The target was a bacterial pentapeptide repeat-containing protein, or possibly one domain of it: MAENYSHQDMRGKDLSGKDLRGVDASYCHFEGANLEGANLSSGMLYGAYLTGANLTRARLRYVNMTYGELAGANLTDADLTGSILTGANMEGTILTGAILTDMIGYQPPEAEA

The starting binder was a nanobody of 122 residues: QVQLQESGGGLVQAGGSLRLSCAASGNISNILFMGWYRQAPGKERELVAGIINWAIPIYADSVKGRFTISRDNAKNTVYLQMNSLKPEDTAVYYCAVEMFNEDDVNEDYEYWGQGTQVTVSS

Backbone model:
Amino acid sequence: MAENYSHQDMRGKDLSGKDLRGVDASYCHFEGANLEGANLSSGMLYGAYLTGANLTRARLRYVNMTYGELAGANLTDADLTGSILTGANMEGTILTGAILTDMIGYQPPEAEA
Amino acid sequence: QVQLQESGGGLVQAGGSLRLSCAASGNISNILFMGWYRQAPGKERELVAGIINWAIPIYADSVKGRFTISRDNAKNTVYLQMNSLKPEDTAVYYCAVEMFNEDDVNEDYEYWGQGTQVTVSS
């Protein structure tokens, strides 16, 4: 059963550890939200706004983030396996320790590391 | 419990085609991913193609345009049509299903088939 956050304003909210698997969060506003340890796997985040969001240790497996706005988001130790990032803005995104296996449509800076 | 039965592998000449199928048995619900990974000798297992939520197909860049994933929901079966095969596609192909427990945010399940060999001769 998927929650529907589509076009919702979740800016600055504490959503840490929340079960958001399969969420419809298309165009949802998460700017500055705390999503630490949240499980967003299989979510729809098409066009979602994640600028400056805390996604530390979040589970983002097989998430559709096409055209997502992730500038400055903190993805430290997040699991992004199989996620779609086509057209996403990843400028300034923190990817330290993140699992980037099989991401689609994005090659991280310093991919030779 | 979930069991996966793979079929369709084999030996084929470069430029040829194969169709893999994977039938899932058991109570299949709350699917994160259903599809195919592969592992070539000396390499890590890598995503090939799959279907995620909202029936969205995903493909590794190396197979995009050549492979087509499809699913028959009535039979809980995924198919991988592999066209324009190259020697670099030689690998053991594993069907994989990832599911989650709706009542426990920390409990995701991962099921794998036994693997089927695909060999593409030059």

The site lay in the target's loops. It offered charged side chains (Lys18, Asp19, Arg21, Arg59, Arg61, Asp102), polar ones (Asn39, Ser41, Ser42, Asn64, Thr81), larger greasy or aromatic ones (Met44, Tyr62, Ile84, Ile104) and several glycines. Residues are numbered sequentially along each chain, without an antibody numbering scheme. All structures and effects described here were computed from models of the interface, and none was measured. Each step altered the baseline, meaning the best design up to that point.

The first step was L32N, in the nanobody's CDR1. The starting design could not be placed reliably on the target, so Leu32 had no known partners. The variant was predicted to bind worse. It too lacked a dependable placement, leaving no contacts to explain why a polar amide did less well than leucine, and the starting sequence remained the baseline.

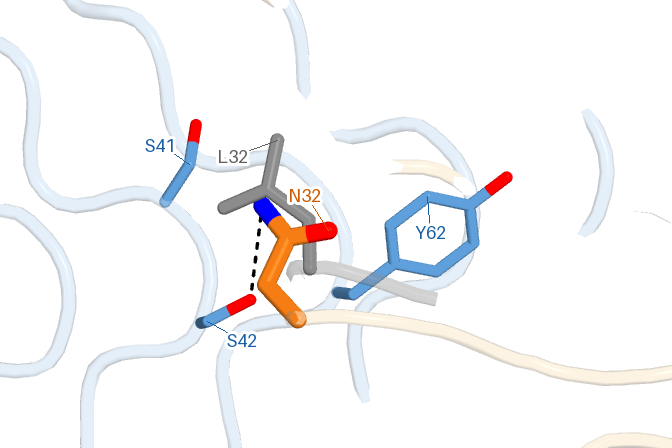
L32N near target Ser41, Ser42 and Tyr62, with the old side chain gray, the new one orange and target residues blue, as in all close-ups. These views use one predicted model apiece and draw its polar contacts as dashes; the text follows the consensus of the predictions, so the two can differ.

Next came N106R+E107S in CDR3, where neither old residue had contacts that could be trusted. This pair came out ahead in the prediction and became the baseline. The nanobody now settled into a credible position, with Arg106 grazing target Arg59 and Ser107 grazing target Arg21. Such faint contacts did not explain the gain, and neither substitution could be credited alone.

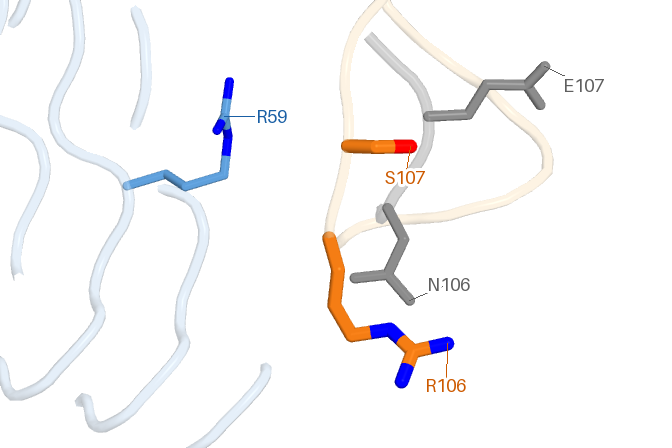
N106R+E107S, shown with target Arg59.

L32V+V105P changed two residues that used both side chain and backbone. Binder Leu32 lay against target Arg21 and Ser42, with a backbone hydrogen bond to Ser42, while binder Val105 rested on Asp19 and made a backbone hydrogen bond to Asn39. The predicted effect was strongly negative, and the complex lost its defined arrangement. Valine has less reach than leucine, and proline restricts the backbone and lacks an amide hydrogen, so either could have been responsible.

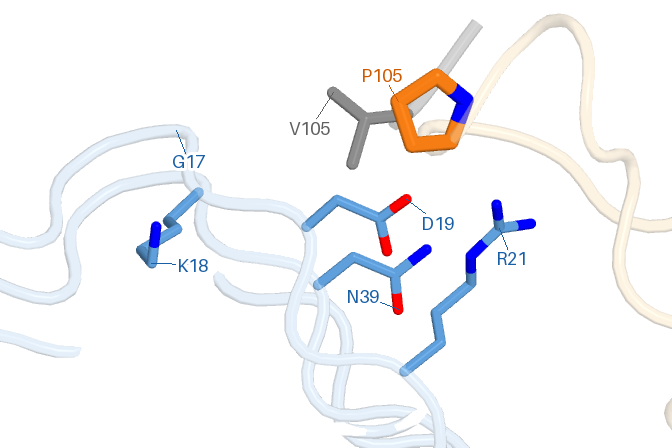
V105P, shown with target Gly17, Lys18, Asp19, Arg21 and Asn39.

In F33G+E98I, the residues replaced were CDR1 Phe33, which leaned on target Tyr62, and CDR3 Glu98, which formed salt bridges with target Arg59 and Arg61 and also pressed against the latter. The variant fell far behind in the prediction, with no reliable binding position. Losing an aromatic contact and losing a charge partner for the arginines were both plausible causes, and this step could not separate them.

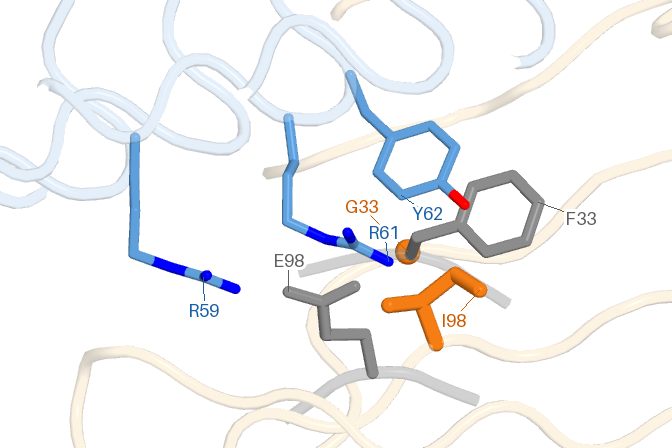
F33G+E98I, shown with target Arg59, Arg61 and Tyr62.

D108Y was a single substitution in CDR3. Binder Asp108 had formed salt bridges with target Arg21 and Arg59 and a hydrogen bond with Asn39. With tyrosine there, the nanobody was predicted to bind much worse and could no longer be placed with confidence. A small carboxylate probably suited the space between these arginines, whereas a bulky neutral ring could not offset their charge.

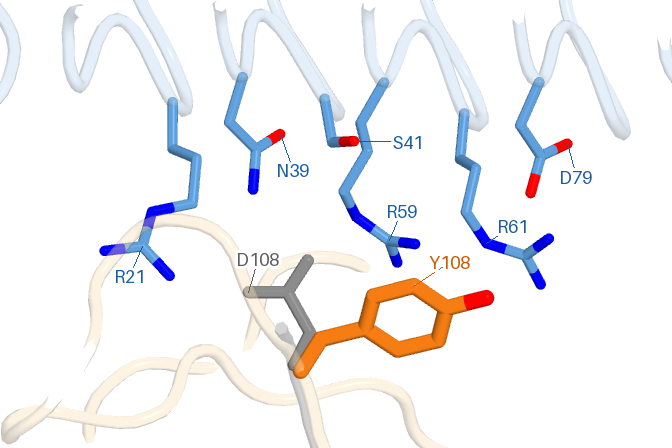
D108Y laid onto the baseline's pose, with target Arg21, Asn39, Ser41, Arg59, Arg61 and Asp79.

F100L followed, at a CDR3 position where phenylalanine lay against target Arg21. The predicted effect was negative, and the variant's position on the target was uncertain. An aromatic face can pair favorably with arginine's flat, charged tip, and the shorter, branched leucine may have been a poor replacement for that contact.

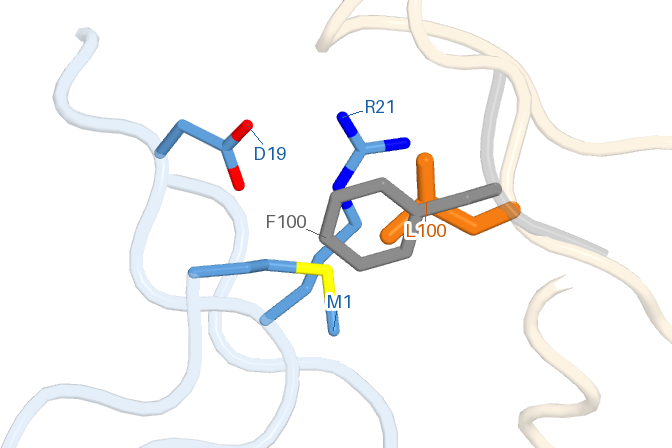
F100L, shown with target Met1, Asp19 and Arg21.

I58M+D104V combined substitutions in CDR2 and CDR3. Binder Ile58 sat against the target's Ile84 and Ile104, and binder Asp104 only brushed Arg21. This design came out far behind in the prediction, without a trustworthy model of the complex. Flexible methionine may have fitted the hydrophobic patch less snugly, or the loss of an acid near Arg21 may have mattered.

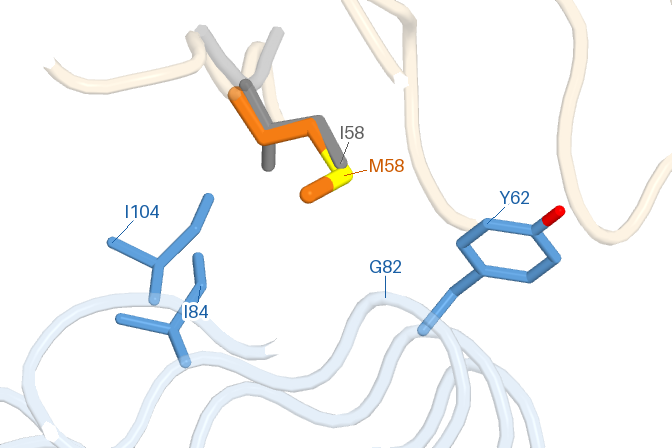
I58M, shown with target Tyr62, Gly82, Ile84 and Ile104.

D104K then changed binder Asp104 alone, reversing the charge of a residue that had only marginal contact with target Arg21. The variant was predicted to bind far worse, and no convincing placement emerged. The slight contact did not account for so large an effect. The acid may have helped through longer-range attraction to the arginines, or by shaping CDR3, and either role would also fit the preceding valine variant.

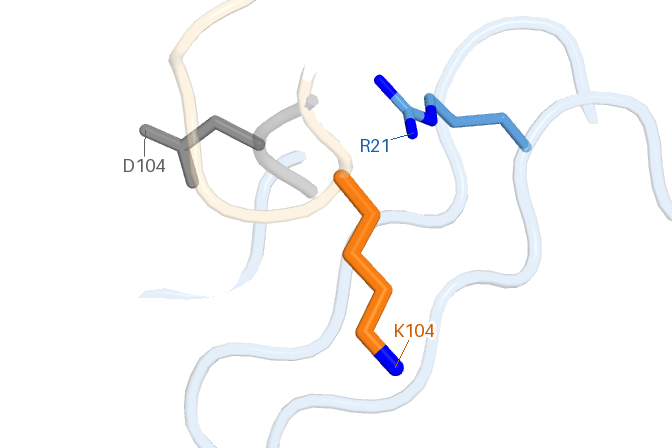
D104K laid onto the baseline's pose, with target Arg21.

F100Q+D104K replaced two binder neighbors of target Arg21, the phenylalanine that lay against it and the aspartate at its edge. The predicted effect was again strongly negative, with the binding position unresolved. Because D104K had done similar harm alone, this step showed only that glutamine did not rescue it. The baseline still carried just N106R+E107S.

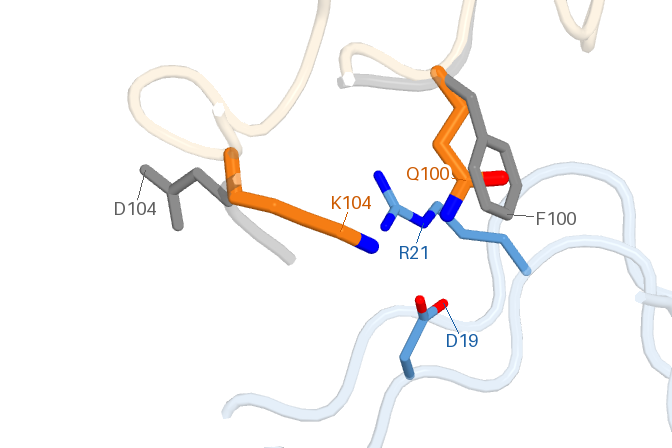
F100Q+D104K laid onto the baseline's pose, with target Asp19 and Arg21.

I52V trimmed a methyl group from a CDR2 residue that nestled against target Ser42 and Tyr62. The nanobody was predicted to bind better, and the substitution was carried forward. Val52 kept the same partners, while elsewhere framework Asp61 gained a hydrogen bond to the backbone of target Gly105. The smaller side chain may have let the nanobody seat itself a little differently while preserving the local packing.

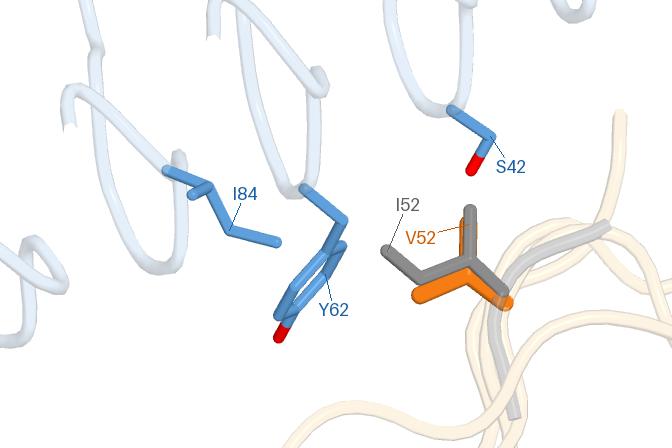
I52V, shown with target Ser42, Tyr62 and Ile84.

F100L was then tried on this new baseline, in which Phe100 still rested on target Arg21. It came out far behind in the prediction, once more without a dependable pose. Leucine had now fared poorly in two backgrounds, which strengthened the inference that hydrophobicity alone was not enough at this position.

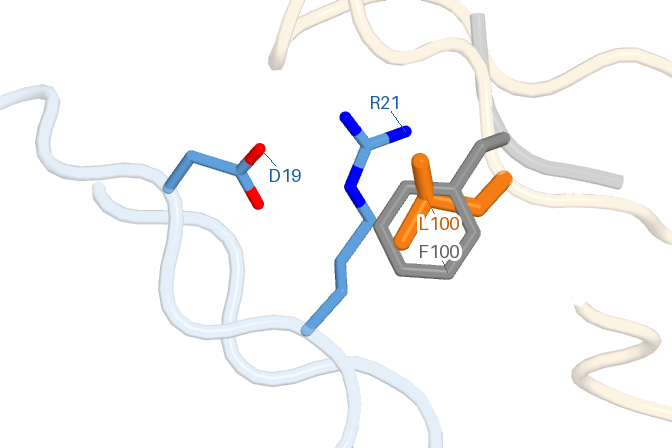
F100L in the Val52 background, shown with target Asp19 and Arg21.

F100K exchanged the same ring, and its contact with target Arg21, for a long, positively charged side chain. The predicted effect was strongly positive, and Lys100 joined the baseline. It still lay along Arg21, despite bringing like charges close together, and it added a salt bridge to target Asp19. Its long hydrocarbon stem probably preserved the packing while its amine reached the acid, something leucine could not do. An aromatic ring was therefore not required here.

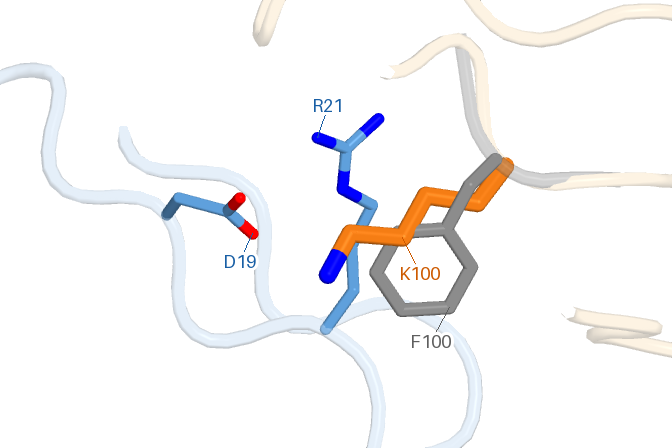
F100K, shown with target Asp19 and Arg21.

I56Y+Y59N altered two CDR2 residues at the fringe of the interface. Binder Ile56 scarcely reached target Met44, and binder Tyr59 only skimmed target Ile104. The pair was predicted to bind better, and both substitutions were kept. Tyr56 now packed against Met44 and Asn64, Asn59 remained marginal, and binder Ile58 gained packing against target Ile84. The larger ring at 56 was a plausible source of the gain, though it was not tested alone. Lys100 lost its salt bridge to Asp19, so that bond may not have been the whole reason for lysine's advantage.

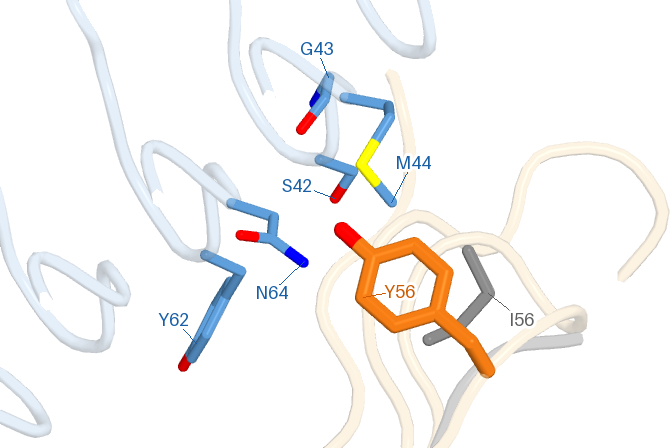
I56Y, shown with target Ser42, Gly43, Met44, Tyr62 and Asn64.

V105Y+R106E returned to CDR3, where binder Val105 rested on target Asp19 and bonded through its backbone to Asn39, and Arg106 lightly touched Arg59. The variant came out far behind in the prediction. Yet Tyr105 kept the Asn39 bond, spread across Gly17, Lys18 and Asp19, and made a hydrogen bond to the backbone of Gly17, while Glu106 still only grazed Arg59. These contacts did not explain the loss, a reminder that touching more of the target need not improve a design.

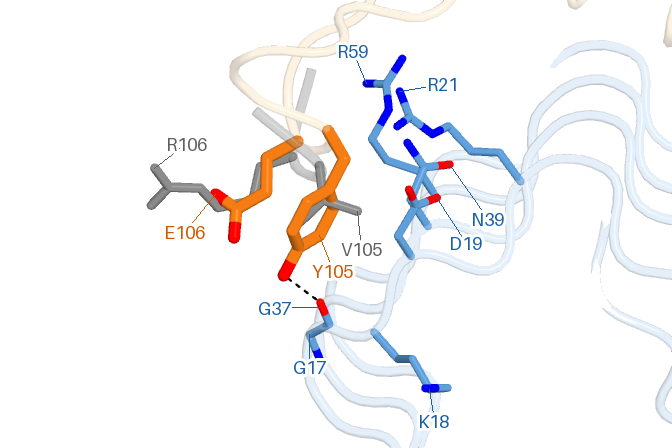
V105Y+R106E, shown with target Gly17, Lys18, Asp19, Arg21, Gly37, Asn39 and Arg59.

F33N+V105N put polar amides in place of binder Phe33, which leaned on target Tyr62, and Val105, which contacted Asp19 and Asn39. The design was predicted to bind much worse, and its position on the target became uncertain. Both positions may have depended on nonpolar packing, although the damage could not be assigned to either one.

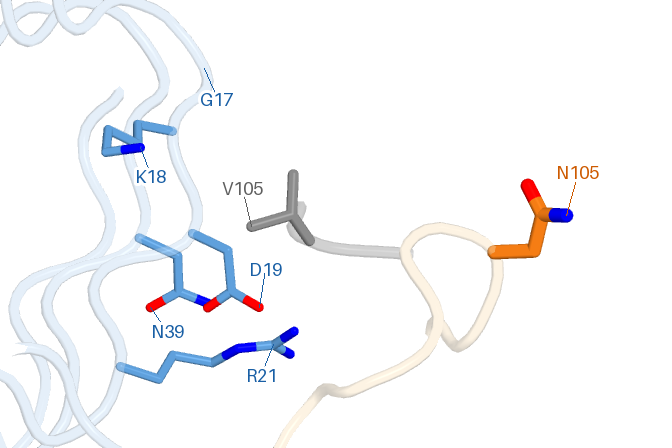
V105N laid onto the baseline's pose, with target Gly17, Lys18, Asp19, Arg21 and Asn39.

F33L+Y56F made two conservative substitutions, at the binder's Phe33, against target Tyr62, and its Tyr56, against Met44 and Asn64. The predicted effect was negative. Both new residues kept those partners, and the binder even gained packing of Leu32 on Ser41 and of Asp61 on Ile104, along with a hydrogen bond from Glu98 to Tyr62. The ring at 33 or the hydroxyl at 56 may have been useful, but the contacts gave no clear reason for the decline.

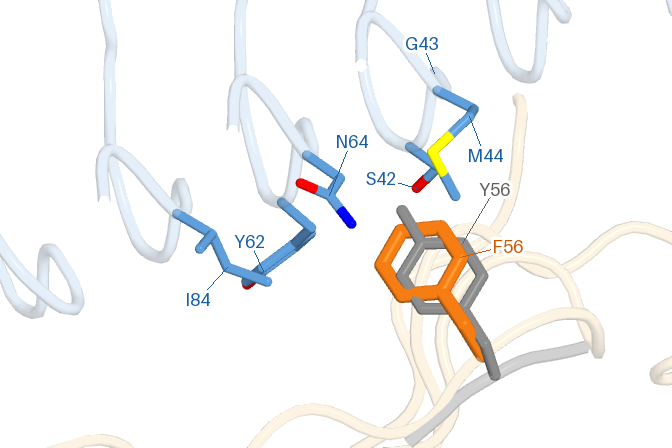
Y56F, shown with target Ser42, Gly43, Met44, Tyr62, Asn64 and Ile84.

The best design overall carried I52V+I56Y+Y59N+F100K+N106R+E107S. It was predicted to bind far better than the starting nanobody, and its interface was modelled with confidence: QVQLQESGGGLVQAGGSLRLSCAASGNISNILFMGWYRQAPGKERELVAGIVNWAYPINADSVKGRFTISRDNAKNTVYLQMNSLKPEDTAVYYCAVEMKNEDDVRSDYEYWGQGTQVTVSS

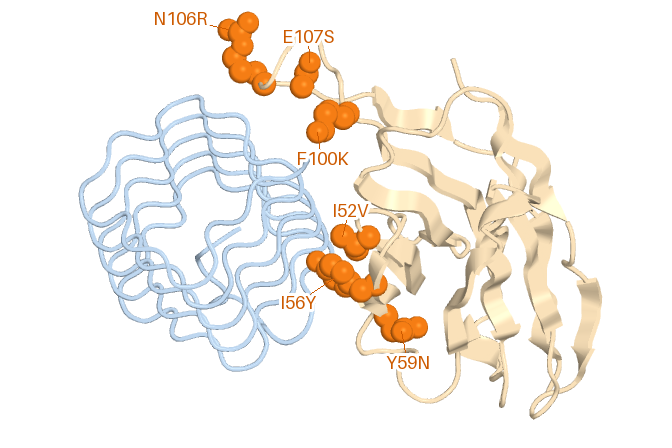
The final complex, with the target pale blue, the binder pale orange and side chains that differ from the start as orange spheres.

For this target, the predictions favored a CDR3 that met the arginines with acids. Binder Asp108 paired with Arg21 and Arg59, Glu98 with Arg59 and Arg61, and Glu110 with Arg61. Of these, only Asp108 was tested alone, and Asp104 was also worth keeping despite its slight contact. Position 100, beside target Asp19 and Arg21, did best with a long, basic lysine, followed by phenylalanine and then leucine. Arg106 and Ser107 were favored as a pair.

Around the rest of the site, the models favored well-sized nonpolar and aromatic side chains: binder Leu32 against Arg21 and Ser42, Phe33 and a compact Val52 against Tyr62, Tyr56 against Met44 and Asn64, Ile58 against Ile84 and Ile104, and Val105 against Asp19. Apart from Val52, that support came largely from paired substitutions. Backbone hydrogen bonds from binder Leu32, Leu47, Asn101 and Val105 completed the interface, together with framework Tyr37 bonding to target Tyr62 and Asp61 to target Gly105.

The clearest things to avoid, according to the predictions, were tyrosine at binder position 108, lysine at 104 and leucine at 100. More tentatively, they argued against shrinking the ring at 33, removing the acid at 98, or replacing Val105 with proline, asparagine or tyrosine.